Engineer: The target is small ribosomal subunit protein bS20 from Dadabacteria bacterium.

Target sequence: MGLRTKSAQKKHRQNLKRRERNRFVTSTLKTKIKRYSEVVENEDIEQSQTLLKELVSLTDKAATKGVIHKKKASRYVSRFSKKLSDLSQSAGS

Starting binder: DEAFVAHVTGKTALLQGYLAALARLLASPEAGSAEGQRQIRKTRLRIDDTRHEIEDAYEDHQQELAEANQ

The predicted pose of the binder on its target:
């Protein structure tokens, strides 16, 4: 067990790289979510639709890569979609 | 544990601030105006987002605890 330190260190280093990439993906999602919320607040329906498509794609990719759980990804997509739907309905009033 | 509690405490304080802002907007003479209604809608969006962030924090914390017990 302890005699395989070289292999264990390589696996540990690969895990650290994966964790760093996961944090980068999560940080990118957070930034895009914040921008989407700002654009929805400004009632820019066209830009909101564009950002929604980007957010759904990024969220699905993050779930496929295992960065976030599939349940969390589905909940996020539902929240993003509802927010745009509410804006579109309110603007039609 | 301490990081989790600090995060949730911070989001809860933010939520209380948005709730206070909503109360002021609803009491304003301008609440019935188009601009007043836009500000009310924006504040409710922020309240909803903050509630979701708190819910997500609890869910993530429970998942971390479950994984640590494996």
């Amino acid at each position: 067990m302890g005699l395989r330190t070289k292999s264990a260190q390589k696996k540990h280093r690969q895990n650290l790289k994966r964790r760093e990439r996961n944090r980068f993906v999560t940080s990118t999602l957070k930034t895009k979510i914040k921008r989407y919320s700002e654009v929805v607040e400004n009632e820019d329906i066209e830009q909101s639709q564009t950002l929604l498509k980007e957010l759904v794609s990024l969220t699905d990719k993050a779930a496929t890569k295992g960065v976030i759980h599939k349940k969390k990804a589905s909940r996020y997509v539902s929240r993003f979609s509802k927010k745009l739907s509410d804006l579109s309905q309110s603007a039609g009033s | 544990d301490e990081a989790f509690v600090a995060h949730v405490t911070g989001k809860t304080a933010l939520l209380q601030g948005y709730l206070a802002a909503l109360a002021r907007l609803l009491a304003s003479p301008e609440a019935g105006s188009a601009e007043g209604q836009r500000q009310i809608r924006k504040t409710r969006l922020r309240i909803d987002d903050t509630r979701h962030e708190i819910e997500d924090a609890y869910e993530d914390h429970q998942q971390e605890l479950a994984e640590a017990n494996q």

Analyst: Every structure and change in binding discussed here is a computer model's prediction, not a measurement.

Engineer: The first round is R46E, in the binder's second helix. What happens?

Analyst: Predicted affinity falls. The binder's R46 lies against the target's E41 and forms a salt bridge with it. Glutamate puts a negative charge there instead, and the binder's D49 also ends up near E41. Attraction probably gives way to repulsion, and the starting design remains the parent sequence.

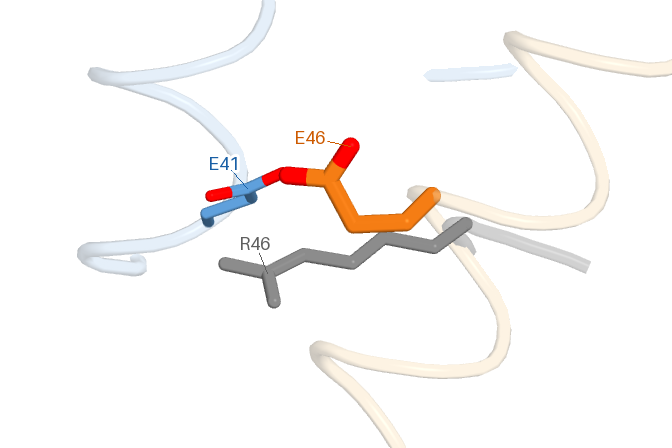
R46E beside target E41, with the old side chain in gray, the new one in orange and the target in blue. Here and below, any dashes link polar atoms that lie close in one sampled model; only those that persist from model to model count as bonds in the text.

Engineer: What about R41Y, L45Y and H52D together?

Analyst: That variant is predicted to bind more weakly, so it is dropped. Binder Y45 hydrogen-bonds to target S37 and covers more surface than leucine did, while binder D52 pairs with target R79 and K83. However, Y41 gives up arginine's salt bridge to target E43, and binder D48 sits near the similarly charged target D86. Those costs may outweigh the gains.

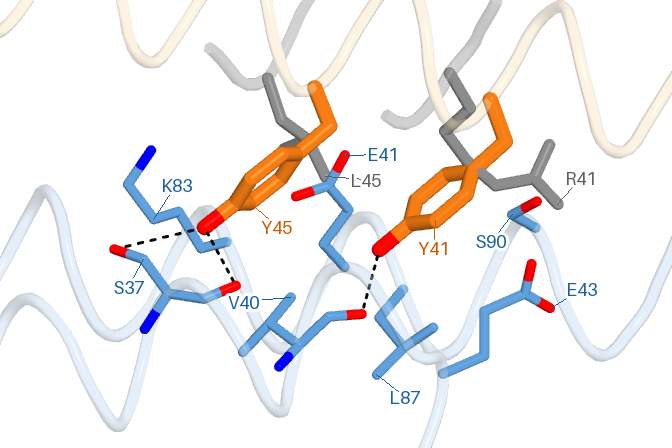
L45Y and R41Y with target S37, V40, E41, E43, K83, L87 and S90.

Engineer: And L45W with E59D?

Analyst: The calculation favors this pair, and both enter the parent sequence. Where leucine rested only on target K83, tryptophan spreads across V40, E41, K83, D86 and L87. The shorter D59 loses the salt bridge to target R75. Elsewhere, binder R41 reaches target S90, and binder D56 switches from target R79 to K72. The broad ring covering nonpolar surface is the likelier benefit, though neither mutation appears alone.

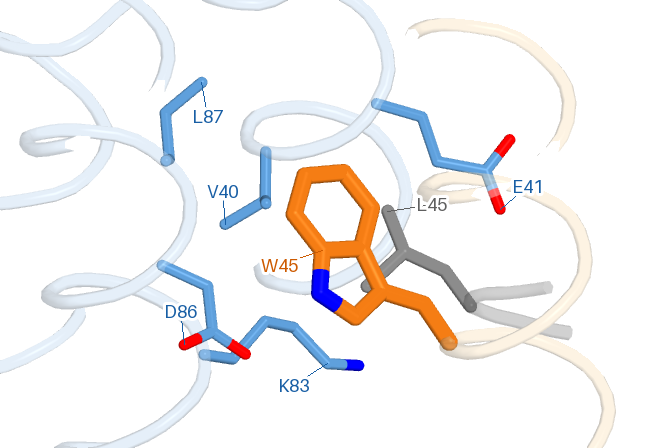
L45W among target V40, E41, K83, D86 and L87.

Engineer: How do R41K, R46M and D56M fare?

Analyst: Predicted affinity drops sharply, and the parent sequence stays. The original binder residues formed salt bridges with target E43, E41 and K72, respectively, and methionine cannot replace such a charge pairing. The model finds no reliable placement for this variant, so I can't describe new contacts or single out a cause.

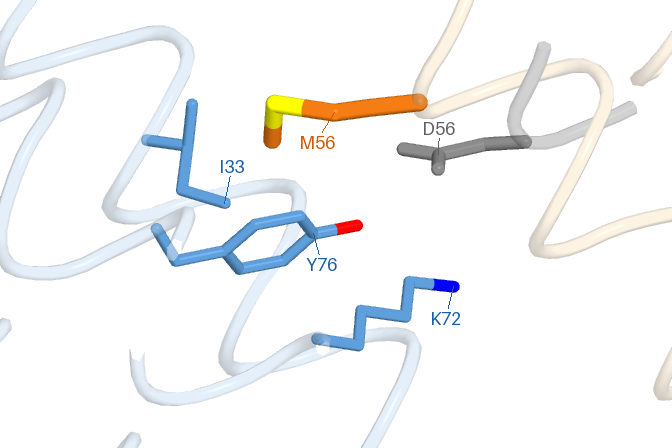
D56M with target I33, K72 and Y76.

Engineer: What does D49Q do by itself?

Analyst: It is strongly disfavored by the calculation and is set aside. Binder D49 hydrogen-bonds to target S37 and forms a salt bridge with K83. Glutamine still hydrogen-bonds to both, but it is longer and neutral. Farther along, binder D60 loses its pairing with target K30. This suggests that the site needs a compact negative charge, beyond hydrogen bonding alone.

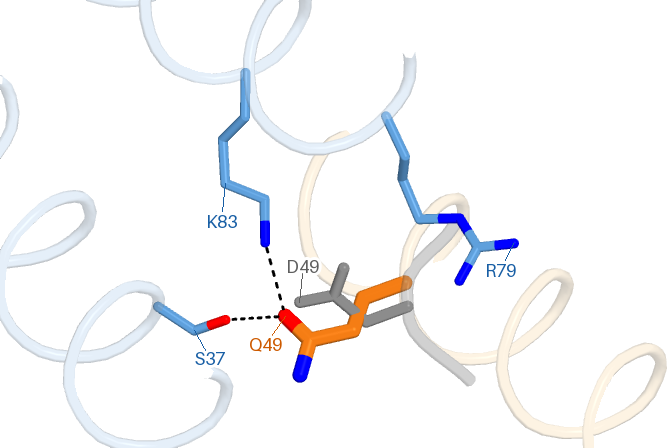
D49Q near target S37, R79 and K83.

Engineer: The next round combines K42E, D56N and D60E.

Analyst: The result is predicted to bind far more weakly, so none is kept. In the parent sequence, K42 contacts target E41, D56 engages target K72 and Y76, and D60 pairs with target K30 and K72. Reversing a charge beside E41 and removing one beside K72 could both hurt, but the variant's position is too uncertain to tell.

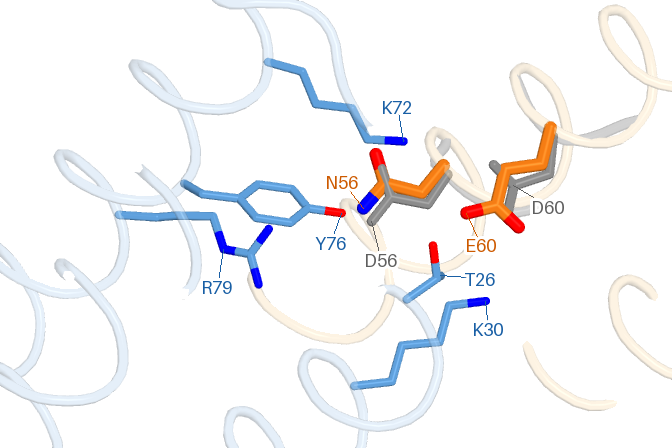
D56N and D60E, laid onto the earlier design's pose, with target T26, K30, K72, Y76 and R79.

Engineer: What happens with R38I?

Analyst: Predicted affinity falls, and arginine stays. Binder R38 lies against target E43, whereas isoleucine makes no lasting contact with the target. Binder R41 also loses its hydrogen bond to target S90. A short, branched hydrocarbon seems poorly suited to reaching this acidic loop residue.

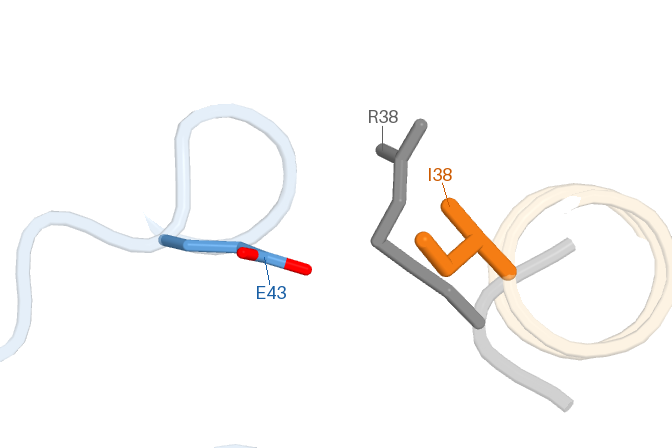
R38I with target E43.

Engineer: And D56H alone?

Analyst: The calculation disfavors it, leaving the parent sequence unchanged. Aspartate had a salt bridge to target K72 and a hydrogen bond to Y76, while histidine simply leans on R75. Binder D48 and D49 gain pairings with target R79, but apparently these don't make up for the loss.

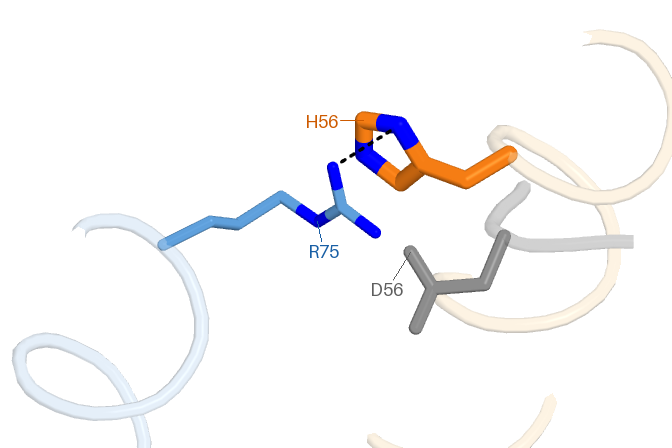
D56H beside target R75, with the old binder laid onto the new pose.

Engineer: Back at position 38, how does R38H do?

Analyst: It is predicted to bind more weakly and isn't retained. Histidine stays against target E43 and even hydrogen-bonds to it, and binder H52 gains a hydrogen bond to target R79. These contacts don't explain the decline. Arginine's dependable positive charge may matter, since histidine is mostly neutral.

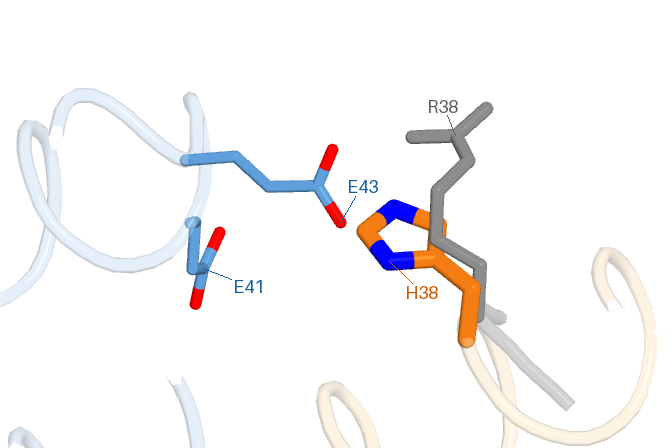
R38H near target E41 and E43.

Engineer: What about R38N with R41E?

Analyst: Predicted affinity goes down, so both arginines stay. Binder N38 hydrogen-bonds to target E43, but the new glutamate at binder position 41 loses arginine's links to target E43 and S90 and approaches the acidic D86. Binder K42 picks up the salt bridge to E43. Even so, less positive charge probably suits this acidic area poorly.

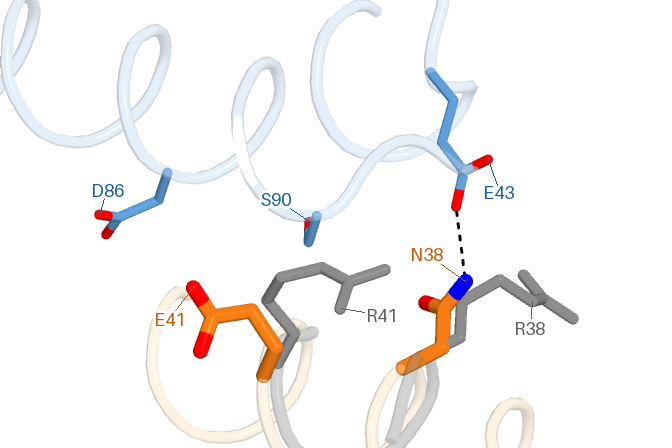
R41E and R38N with target E43, D86 and S90.

Engineer: What does E67W do, near the binder's C-terminus?

Analyst: This variant is predicted to bind more tightly, and it becomes the parent sequence. The glutamate had no consistent partner, while tryptophan settles against target N15, R18 and R19. Binder E64 also gains a salt bridge with R19. Aromatic rings pack well against arginine side chains, which plausibly helps extend the interface here.

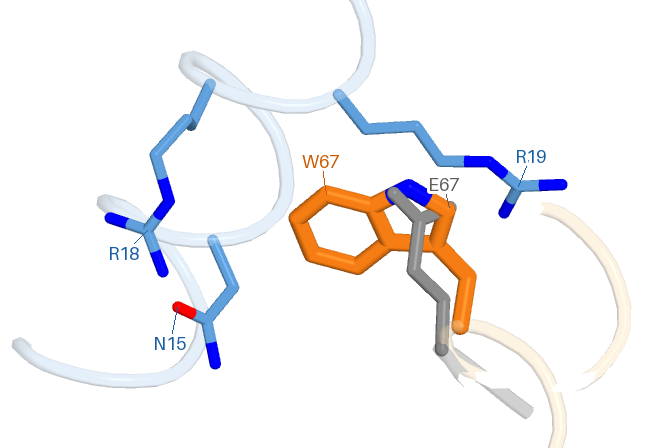
E67W with target N15, R18 and R19, the old binder laid onto the new pose.

Engineer: How about H52Y, D59E and W67E?

Analyst: The combination is disfavored by the calculation and discarded. Binder Y52 rests on target R79 just as histidine did, and position 59 trades target K72 for R75. Restoring glutamate at binder position 67 removes the ring's contacts, and binder E64 loses target R19 and R23. Undoing the previous gain probably contributes, although the other mutations may too.

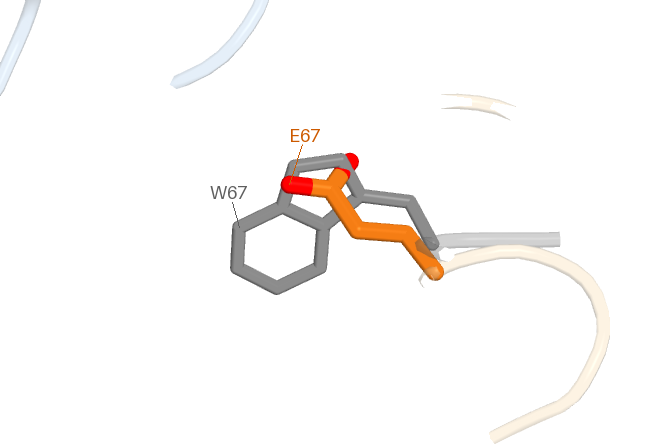
W67E, with the old binder laid onto the new pose and no target residue close enough to draw.

Engineer: And Q63R?

Analyst: Predicted affinity is essentially unchanged, so the parent sequence keeps glutamine. Binder Q63 only grazes target N22, and arginine brings a positive charge near target K72. Binder W67 shifts away from target N15 and R18 toward L16. The design appears to tolerate both effects.

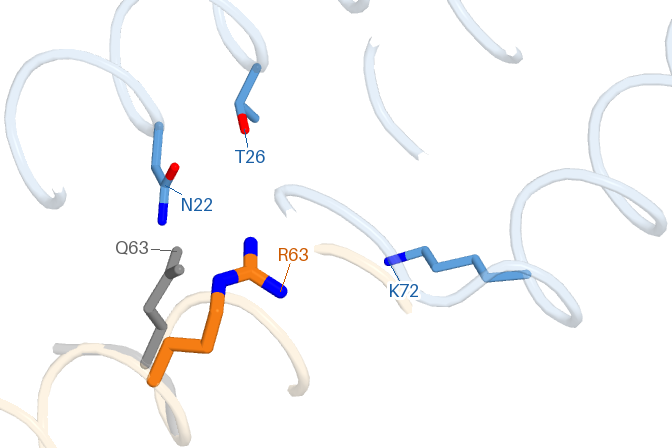
Q63R near target N22, T26 and K72.

Engineer: What comes of R46H, Q63K and E64L?

Analyst: Predicted affinity falls steeply, and all are rejected. Binder H46 has a hydrogen bond to target E41 in place of a salt bridge, and binder L64 loses glutamate's pairings with target R19 and R23. Binder K63 just brushes target V67. Since position 63 tolerated arginine, I suspect the lost salt bridges at opposite ends of the interface.

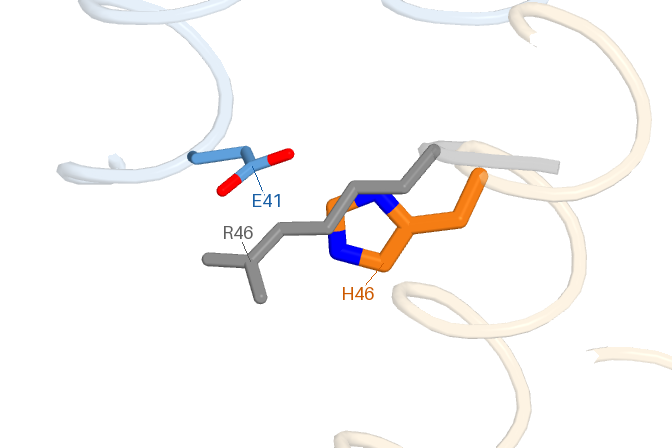
R46H beside target E41.

Engineer: What about D48Q, H52M and D56F?

Analyst: Predicted affinity rises, and all three join the parent sequence. Binder Q48 now lies against target R79, which aspartate hardly reached. Binder M52 leaves R79 for target I33, Y76 and F80. Binder F56 gives up aspartate's polar bonds but nestles among target T26, L29, K30, I33 and Y76, while binder E55 engages target R75 and Y76.

Together, M52 and F56 seem to cover a hydrophobic patch that histidine at 56 did not reach. Methionine at 56 also belonged to a disfavored variant, so a nonpolar residue there is no guarantee, and the credit belongs to the set.

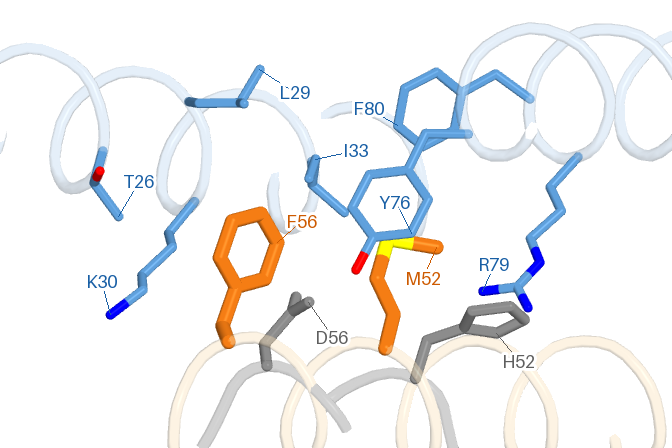
D56F and H52M with target T26, L29, K30, I33, Y76, R79 and F80.

Engineer: And W45D with D49N?

Analyst: That pair is predicted to bind much more weakly and isn't carried forward. Binder D45 bonds to target S37 and K83 but abandons tryptophan's contacts with V40, E41 and L87. Binder N49 keeps the hydrogen bond to S37 without the salt bridge to K83, echoing D49Q. Binder F56 also slips off target L29 and I33. Moving the negative charge along the helix apparently can't compensate for the lost packing.

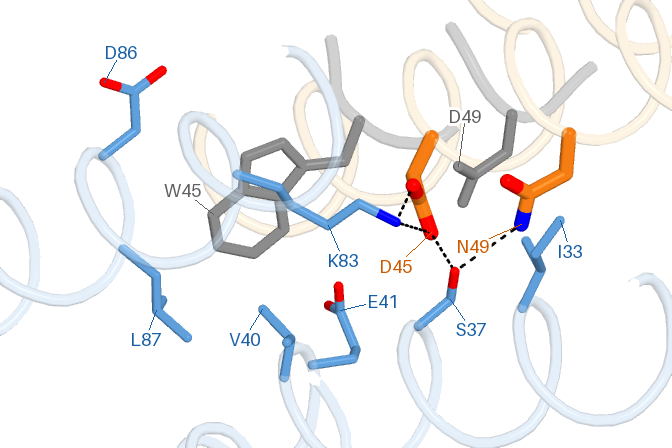
W45D and D49N with target I33, S37, V40, E41, K83, D86 and L87.

Engineer: Which design comes out best overall?

Analyst: The one carrying L45W, D48Q, H52M, D56F, E59D and E67W. It is predicted to bind far more tightly than the starting design, and the model is confident about its interface.

Final binder: DEAFVAHVTGKTALLQGYLAALARLLASPEAGSAEGQRQIRKTRWRIQDTRMEIEFAYDDHQQELAWANQ

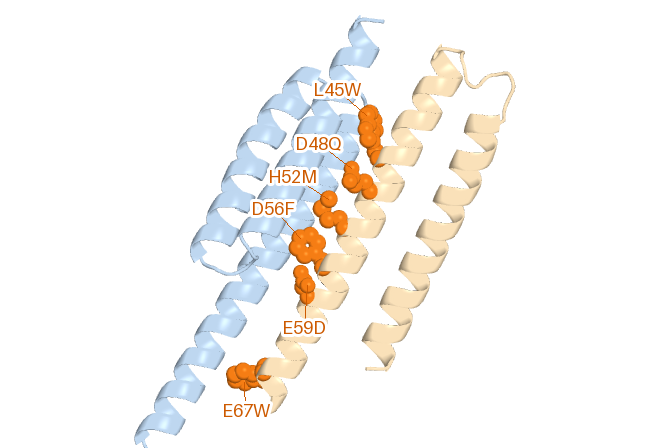
The whole final complex, with the target in pale blue, the binder in pale orange and side chains that differ from the start as orange spheres.

Engineer: So what does this target want from a binder?

Analyst: The predictions favor a long helix that combines large nonpolar side chains with matched charges. Binder W45 covers target V40 and L87, M52 and F56 share the patch around target I33 and Y76, and W67 lies against target N15 and R19. Of these, only W67 has support from a single mutation.

At one end, the calculation prefers binder arginines: R38 by target E43, R41 by S90 and R46 by E41. Toward the basic surface it favors acids, most clearly binder D49 facing target K83. In the final model, binder E55 also pairs with target R75 and R79, D59 with K72, D60 with K30, and E64 with R19 and R23. Binder position 63 looks more permissive.

The predictions argue against placing acids near target E41 or D86, replacing binder R38 with a shorter neutral residue, turning D49 into an amide, or exchanging the binder's tryptophans for acids. Where giving up a salt bridge is favored, it comes with broader nonpolar packing; hydrogen bonds alone don't appear to be enough.